# Mutations in a minibinder against a Parabacteroides NUMOD4 domain

The surface covered by the binder was a broad stretch of strands and loops, with an adjoining helix, on a NUMOD4 domain-containing protein from Parabacteroides distasonis. It mixed exposed aromatic rings with many lysines and arginines. The 71-residue minibinder met it with two helices, joined by a long connector containing a short strand. All structures and binding outcomes described here were computed, not measured.

Target sequence: MDEIWKDIVGYEGLYQVSNMGRVRSKERIFESKGTGRYKRNAQILSLGKHSKGYLTVTLFKNGKYKRFLIHRLVAKSFLPRDIFKNQVNHIDGNKTNNNLSNIEWCDSSENQIHRRDILKKKFAPGKPVIQIDNKGNNIREFESISQAAKSTGIKSQNISCVCQGKNRQAGGFRWEFIKNK

Starting binder sequence: SAAARRAMLEAEYQRLDAMLQALQKRIAGQDLAPKGSDDGEYDVSPPPTAQEMIAIHRMMDGVEKRYAEVN

A model of the two together, with the target as the first chain:
């Protein structure tokens, strides 16, 4: 698999992030009035670690250092944006695996559910659900969480957590089990 | 000579760059808590040794400016 590098937004010309979760400074050349020319080579930066296990990098621009989470840099540079999802998840649960294949946009309910034990549940088949907007209007009924997930593109574990009262929203909607059918 | 001056400035830049790389590795080995949530847009808090690294950047900028003026 080939490593692909993209300029980091806000740091164009200075730093790049790869689809493998590495960060590098771009090369720099400066010249004298005469014939002098000096090249500072591109350098792979060493990554730091957040106390919760996420990898970080510290970047310099305009006399300032700022610190960034690697999984977010990878997601912002390589994944299409989803306006309903503002968090980034490690699919295998390994916070140091920032390969693009292991990175996805999600909301906070998806992260909490993924880490706890929602993966032990298959589905709750046969329990119909209703999709509700933020004003309380009923949008659509589905025969199951699985059907709702397939129809909307919203992950079934996120819908399940809203229905169970663990989260407020999934995909920007409220969700409830339909009682008595 | 101009060539000697350029060589001296290049060597000074290389020494400063090595210092910067060593500091960058030291910061990377520290457990630095970012500001905001682990799900936020990005963290903006500087590392504890940011002032030392900024000073090295300023010296490197100065060497670059002096290099530009050599014939």

Mutations always refer to the binder, and each candidate was made from, and compared with, the best design so far.

## D31E and G40D

Both mutations lay in the connector, where D31 hydrogen-bonded to the backbone of target S51 and the G40 backbone to target R72. Predicted affinity was essentially unchanged. E31 only grazed the target, while D40 formed salt bridges with target R72 and K76. Binder E41 lost its own bridge to K76, so gains and losses may have cancelled.

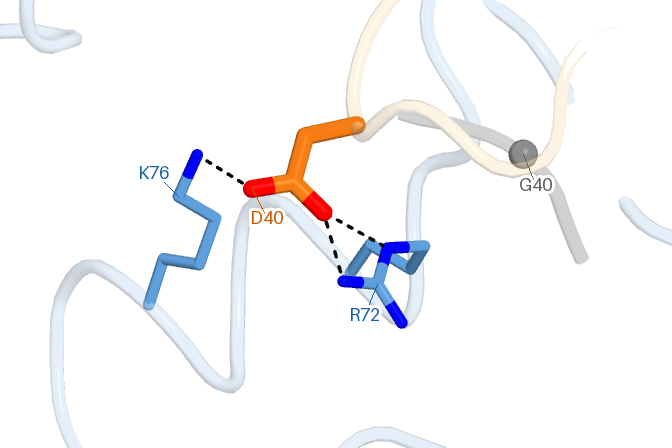
G40D with target R72 and K76, the old binder overlaid on the new pose (old side chains gray, new ones orange, target residues blue). Here and below, any dashes link polar atoms that lie close in one sampled model; the text counts only contacts that most of the models share.

## D39L and V44E

In the connector, D39 hydrogen-bonded to target R72 and Q87, and V44 brushed target R67. The candidate was an equally good predicted binder. Neither new side chain made more than glancing contact, but binder D31 gained a salt bridge to R67, perhaps offsetting the lost bonds.

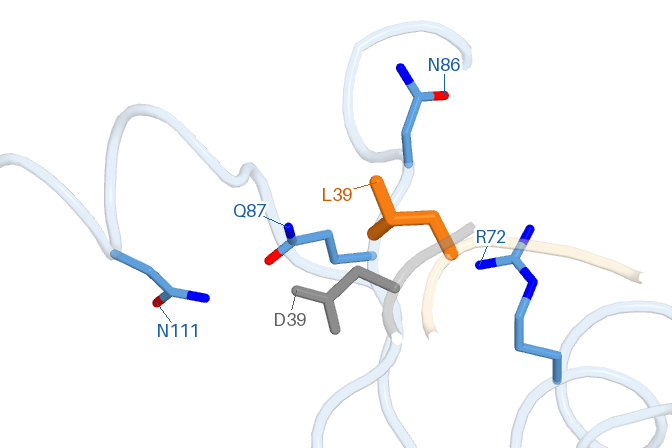
D39L with target R72, N86, Q87 and N111.

## Q14M

Q14, in the first helix, rested against target Y38. Methionine here was expected to reduce affinity sharply, and the complex could no longer be modelled reliably. The two side chains are similar in size, suggesting that the polar amide mattered beside the tyrosine.

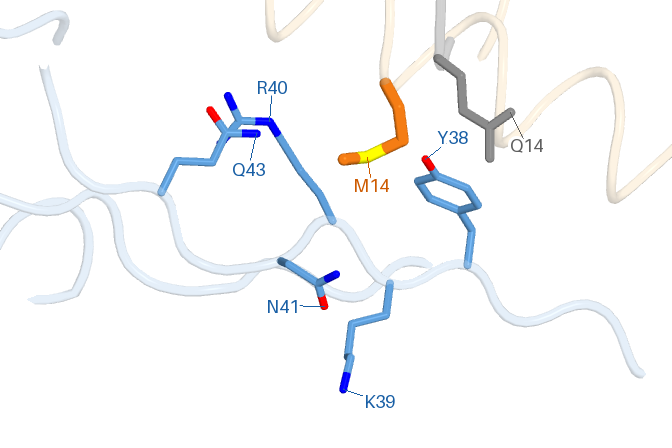
Q14M overlaid on the earlier design's pose, with target Y38, R40 and Q43 among the residues drawn.

## H57E

H57, in the second helix, lay against target F60 and Y65 and hydrogen-bonded to the latter. The mutation made little difference to predicted binding. Glutamate kept the F60 contact and the hydrogen bond, so a ring appeared dispensable if those were preserved.

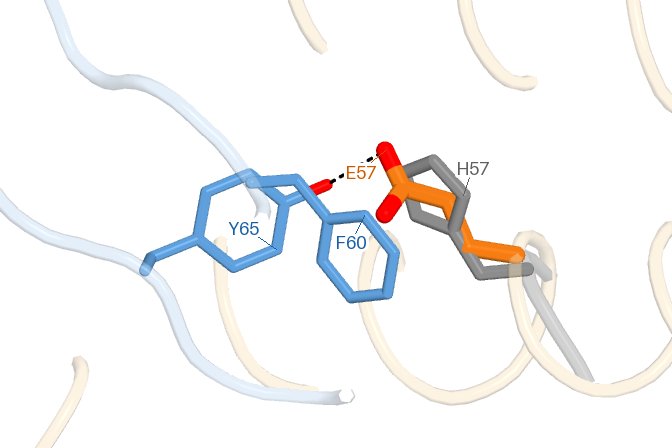
H57E with target F60 and Y65.

## A28L and D38N

A28, in the first helix, sat against target S46 and L47, while connector residue D38 skimmed target K52 and L69. This candidate was a much poorer predicted binder, with no dependable placement on the target. Leucine may have crowded a close approach, or losing a negative charge may have hurt near K52; the paired mutations left this unresolved.

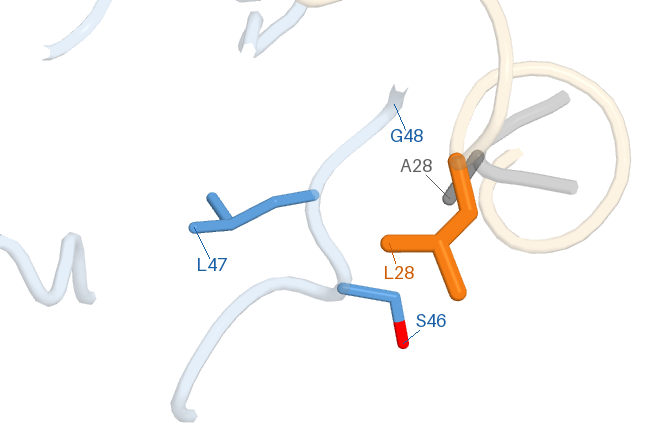
A28L overlaid on the earlier design's pose, with target S46, L47 and G48.

## K25E and E69I

K25 in the first helix lightly touched target S46, and E69 in the second formed a salt bridge with target K33. Expected affinity stayed about level. Both replacements made only marginal contact, suggesting that the bridge to K33 contributed little.

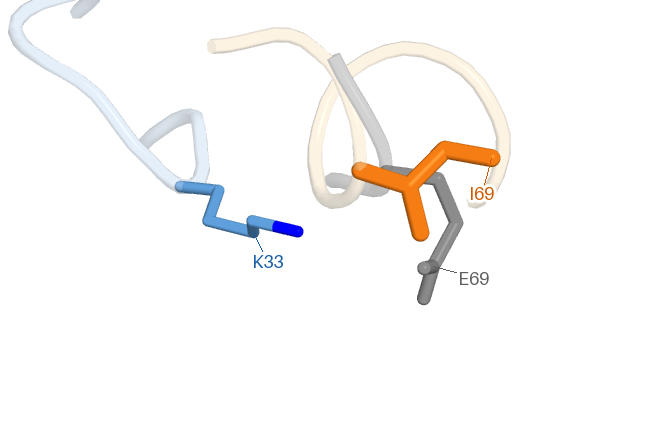
E69I with target K33.

## Q14W and N71S

These mutations replaced Q14, against target Y38, and the terminal N71, which brushed the target's S32–G34 loop. Together they were expected to reduce affinity greatly, and no trustworthy binding mode emerged. N71S could not be excluded as a cause, but the result echoed Q14M: again a largely hydrophobic side chain had replaced the amide.

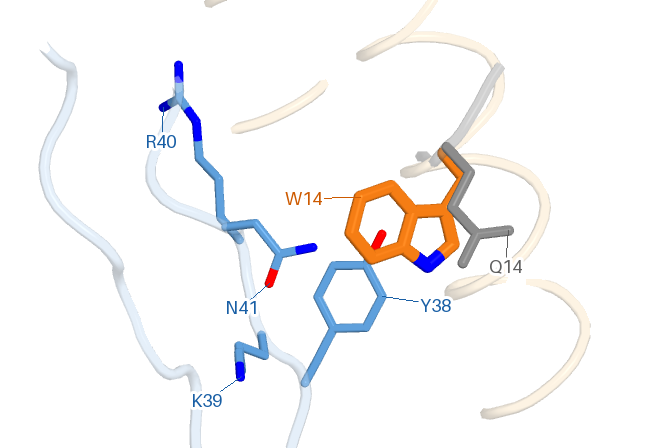
Q14W with target Y38, K39, R40 and N41.

## E41A

E41, in the short strand, formed a salt bridge with target K76. The alanine candidate was neither a better nor a poorer predicted binder. A41 made no lasting contact, and several other connector contacts lapsed, implying that this arrangement of the connector was not essential.

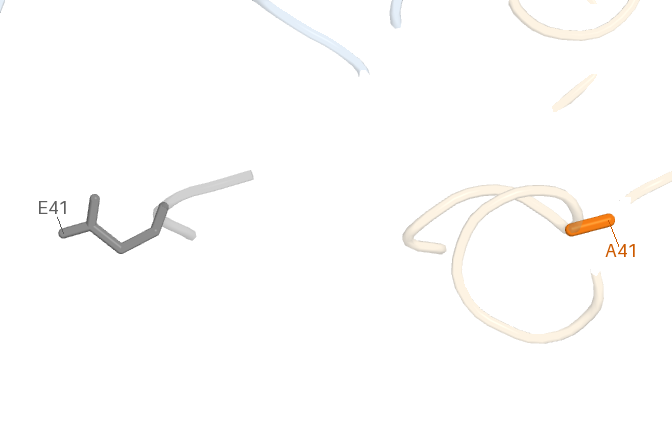
E41A, with the old binder overlaid on the new pose and no target residue near enough to draw.

## D39L

Here D39, with its hydrogen bonds to target R72 and Q87, was mutated alone. Predicted affinity hardly moved. Leucine had no consistent partner, so the aspartate's contacts seemed expendable even without the accompanying V44E.

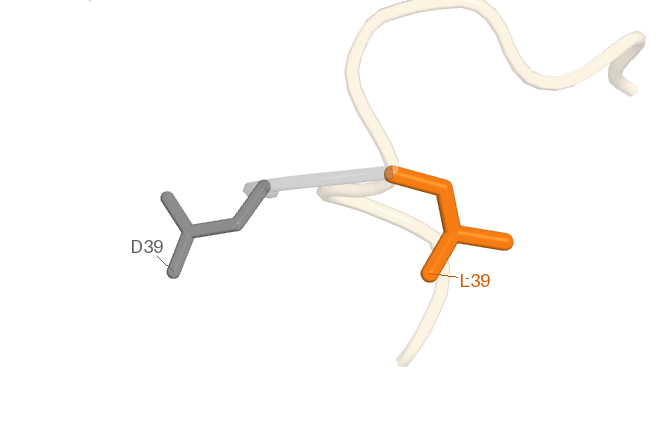
D39L, with the old binder overlaid on the new pose and no target residue within drawing range.

## G40E and E52R

G40 reached target R72 through its backbone, whereas E52, in the second helix, had no persistent target contact. The candidate was a better predicted binder and became the best design so far, carrying both mutations forward.

E40 lay along R72 and formed a salt bridge with it, while R52 stayed clear of the target. Binder I27 also gained contacts with target T58 and R67, and K25 with target S46, as some connector contacts disappeared. The new bridge was a plausible contributor, but D40 had also bridged to R72 without a net gain. Glutamate's longer reach or an indirect effect of R52 might have made the difference; neither mutation was tested alone.

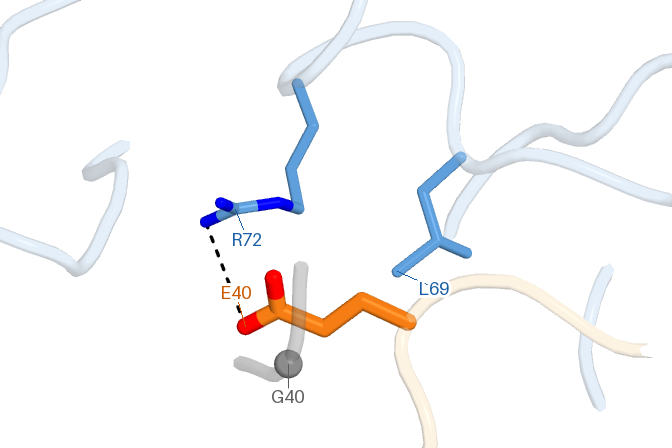
G40E with target L69 and R72.

## A28H and Y67W

A28 contacted target S46. Y67, in the second helix, nestled among target F30, E31, S32, G36 and Y38 and hydrogen-bonded to the backbone of target R37. The pair was expected to reduce affinity.

H28 gained hydrogen bonds to target S46 and T58, and W67 bonded to the F30 backbone in place of R37. However, binder D17, Q21 and Q24 lost contacts, suggesting that the added bulk displaced the first helix.

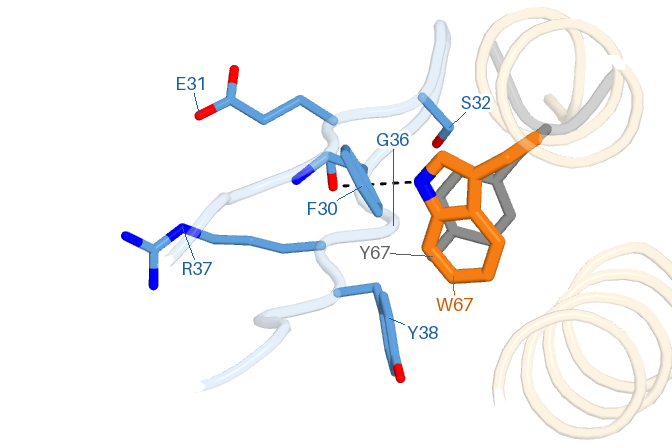
Y67W with target F30–S32 and G36–Y38.

## E69A

In the best design so far, E69 only brushed target K33. Shortening it to alanine left expected affinity much the same. The faint contact remained, consistent with a side chain that mattered little.

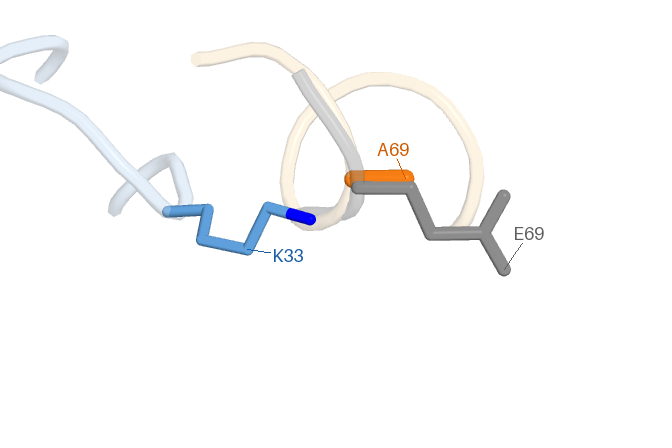
E69A with target K33.

## D43Y and Y67V

D43, in the short strand, now only grazed target Y65 and K66, while Y67 occupied its site between target F30 and Y38. The result was a poorer predicted binder. Y43 settled against Y65, but V67 reached only F30 and S32, and the bridge from binder E40 to target R72 was lost. Valine was probably too small to replace the ring, although D43Y may also have disturbed the connector.

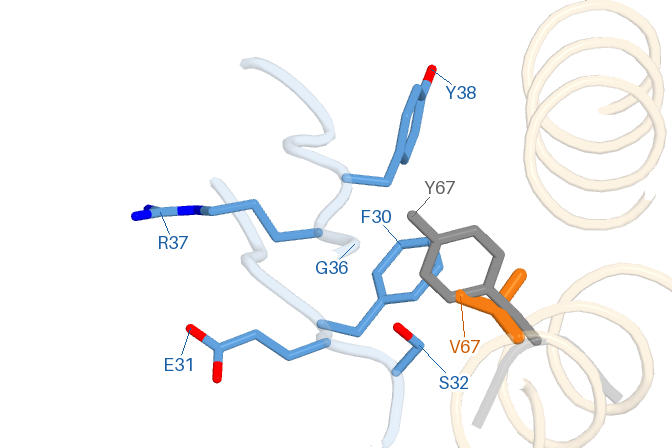
Y67V with target F30–S32 and G36–Y38.

## E69D

This mutation shortened E69, loosely adjacent to target K33, while keeping its charge. No appreciable change in affinity was predicted. Aspartate also just skimmed K33 and fared like isoleucine and alanine, so charge here seemed unimportant.

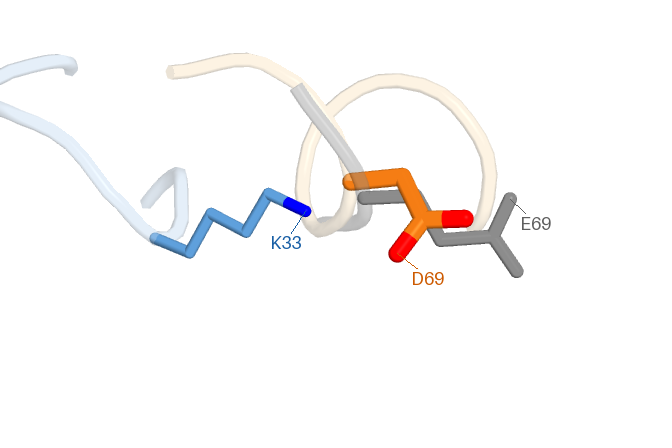
E69D with target K33.

## E40M and Y67R

E40 supplied the salt bridge to target R72, and Y67 the ring between target F30 and Y38. Replacing both was expected to reduce affinity. M40 rested on target L69 instead, and R67 brought a positive charge close to target R40. Binder R6, E10 and Y13 lost contacts around the ring's former site, despite some new ones. Charge repulsion, the missing ring and the missing bridge could each have contributed.

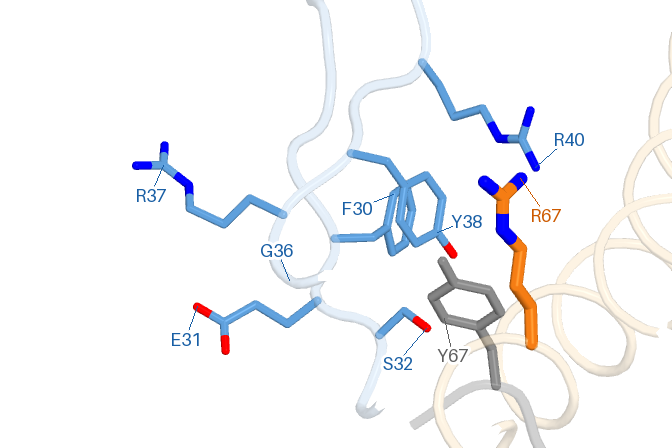
Y67R with target F30–S32, G36–Y38 and R40.

## P47A

P47, in the connector before the second helix, had touched target T58 in the starting design but no longer had a regular partner. Alanine was expected to enhance affinity, and this candidate became the best design so far.

A47 itself stayed off the target. Nearby, binder S45 gained backbone pairing with target Y65 and binder A50 contacted the same residue, while V44 lost contact with target K66. Removing proline's constraint on the backbone probably let the connector settle more favorably against the target strand.

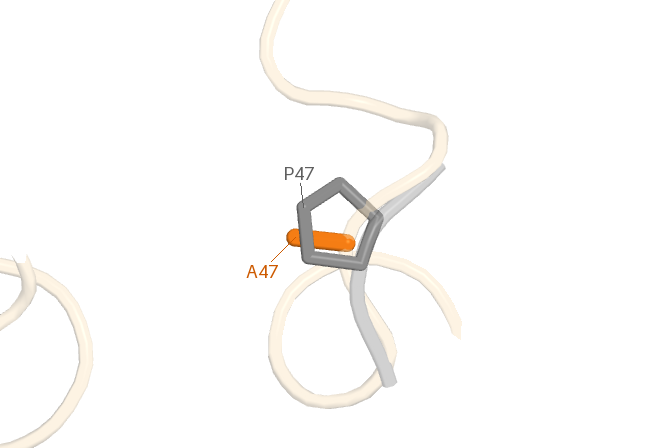
P47A, with no target residue close enough to be shown.

## R6K

R6, early in the first helix, lay against target G36. The lysine candidate was a comparable predicted binder and was not retained. K6 kept that contact, suggesting that either long, basic side chain served.

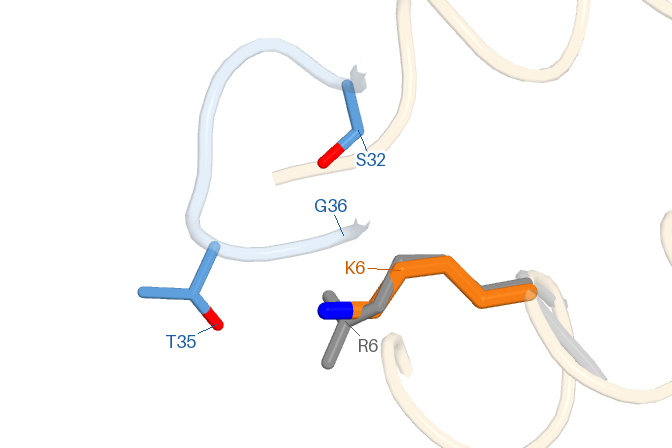
R6K with target S32, T35 and G36.

## The final design

The best design overall carried G40E, P47A and E52R. It was a far better predicted binder than the starting design, and its interface was modelled with confidence.

Final binder sequence: SAAARRAMLEAEYQRLDAMLQALQKRIAGQDLAPKGSDDEEYDVSPAPTAQRMIAIHRMMDGVEKRYAEVN

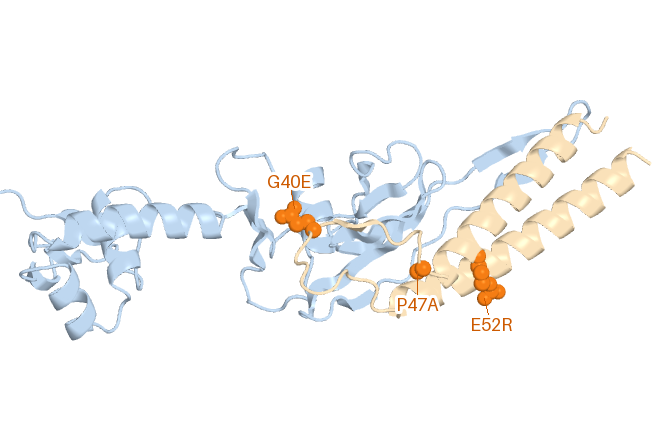
The final complex, with the target pale blue, the binder pale orange and the mutated side chains as orange spheres.

## What the predictions favor at this target

The predictions favored preserving the contacts around target F30, Y38 and R40. Binder Y13 and Y67 supplied aromatic rings, D17 and E64 formed salt bridges with target R40 and R28, and Q14 hydrogen-bonded to Y38 in the final model. Glutamine at 14 was the safest choice, since both hydrophobic replacements accompanied large predicted losses. Every candidate that replaced Y67 or enlarged A28 was also a poorer predicted binder. Each carried a second mutation, but tyrosine at 67 and a small residue at 28 remained the best-supported choices.

Around target Y65, the final model placed nonpolar A50, M53 and I54, with a hydrogen-bonding side chain at 57, where histidine or glutamate served. Binder Y42, V44 and S45 paired through their backbones with the target strand bearing Y65 and R67, and the predictions preferred alanine to proline at nearby position 47. Glutamate at 40, facing target R72, was favored in combination with R52. Binder positions 39, 41 and 69 tolerated losing their charge, so an added polar contact alone was a weak guide to predicted affinity. The changes to avoid were those that made position 14 hydrophobic, crowded position 28 or disturbed the tyrosine at 67.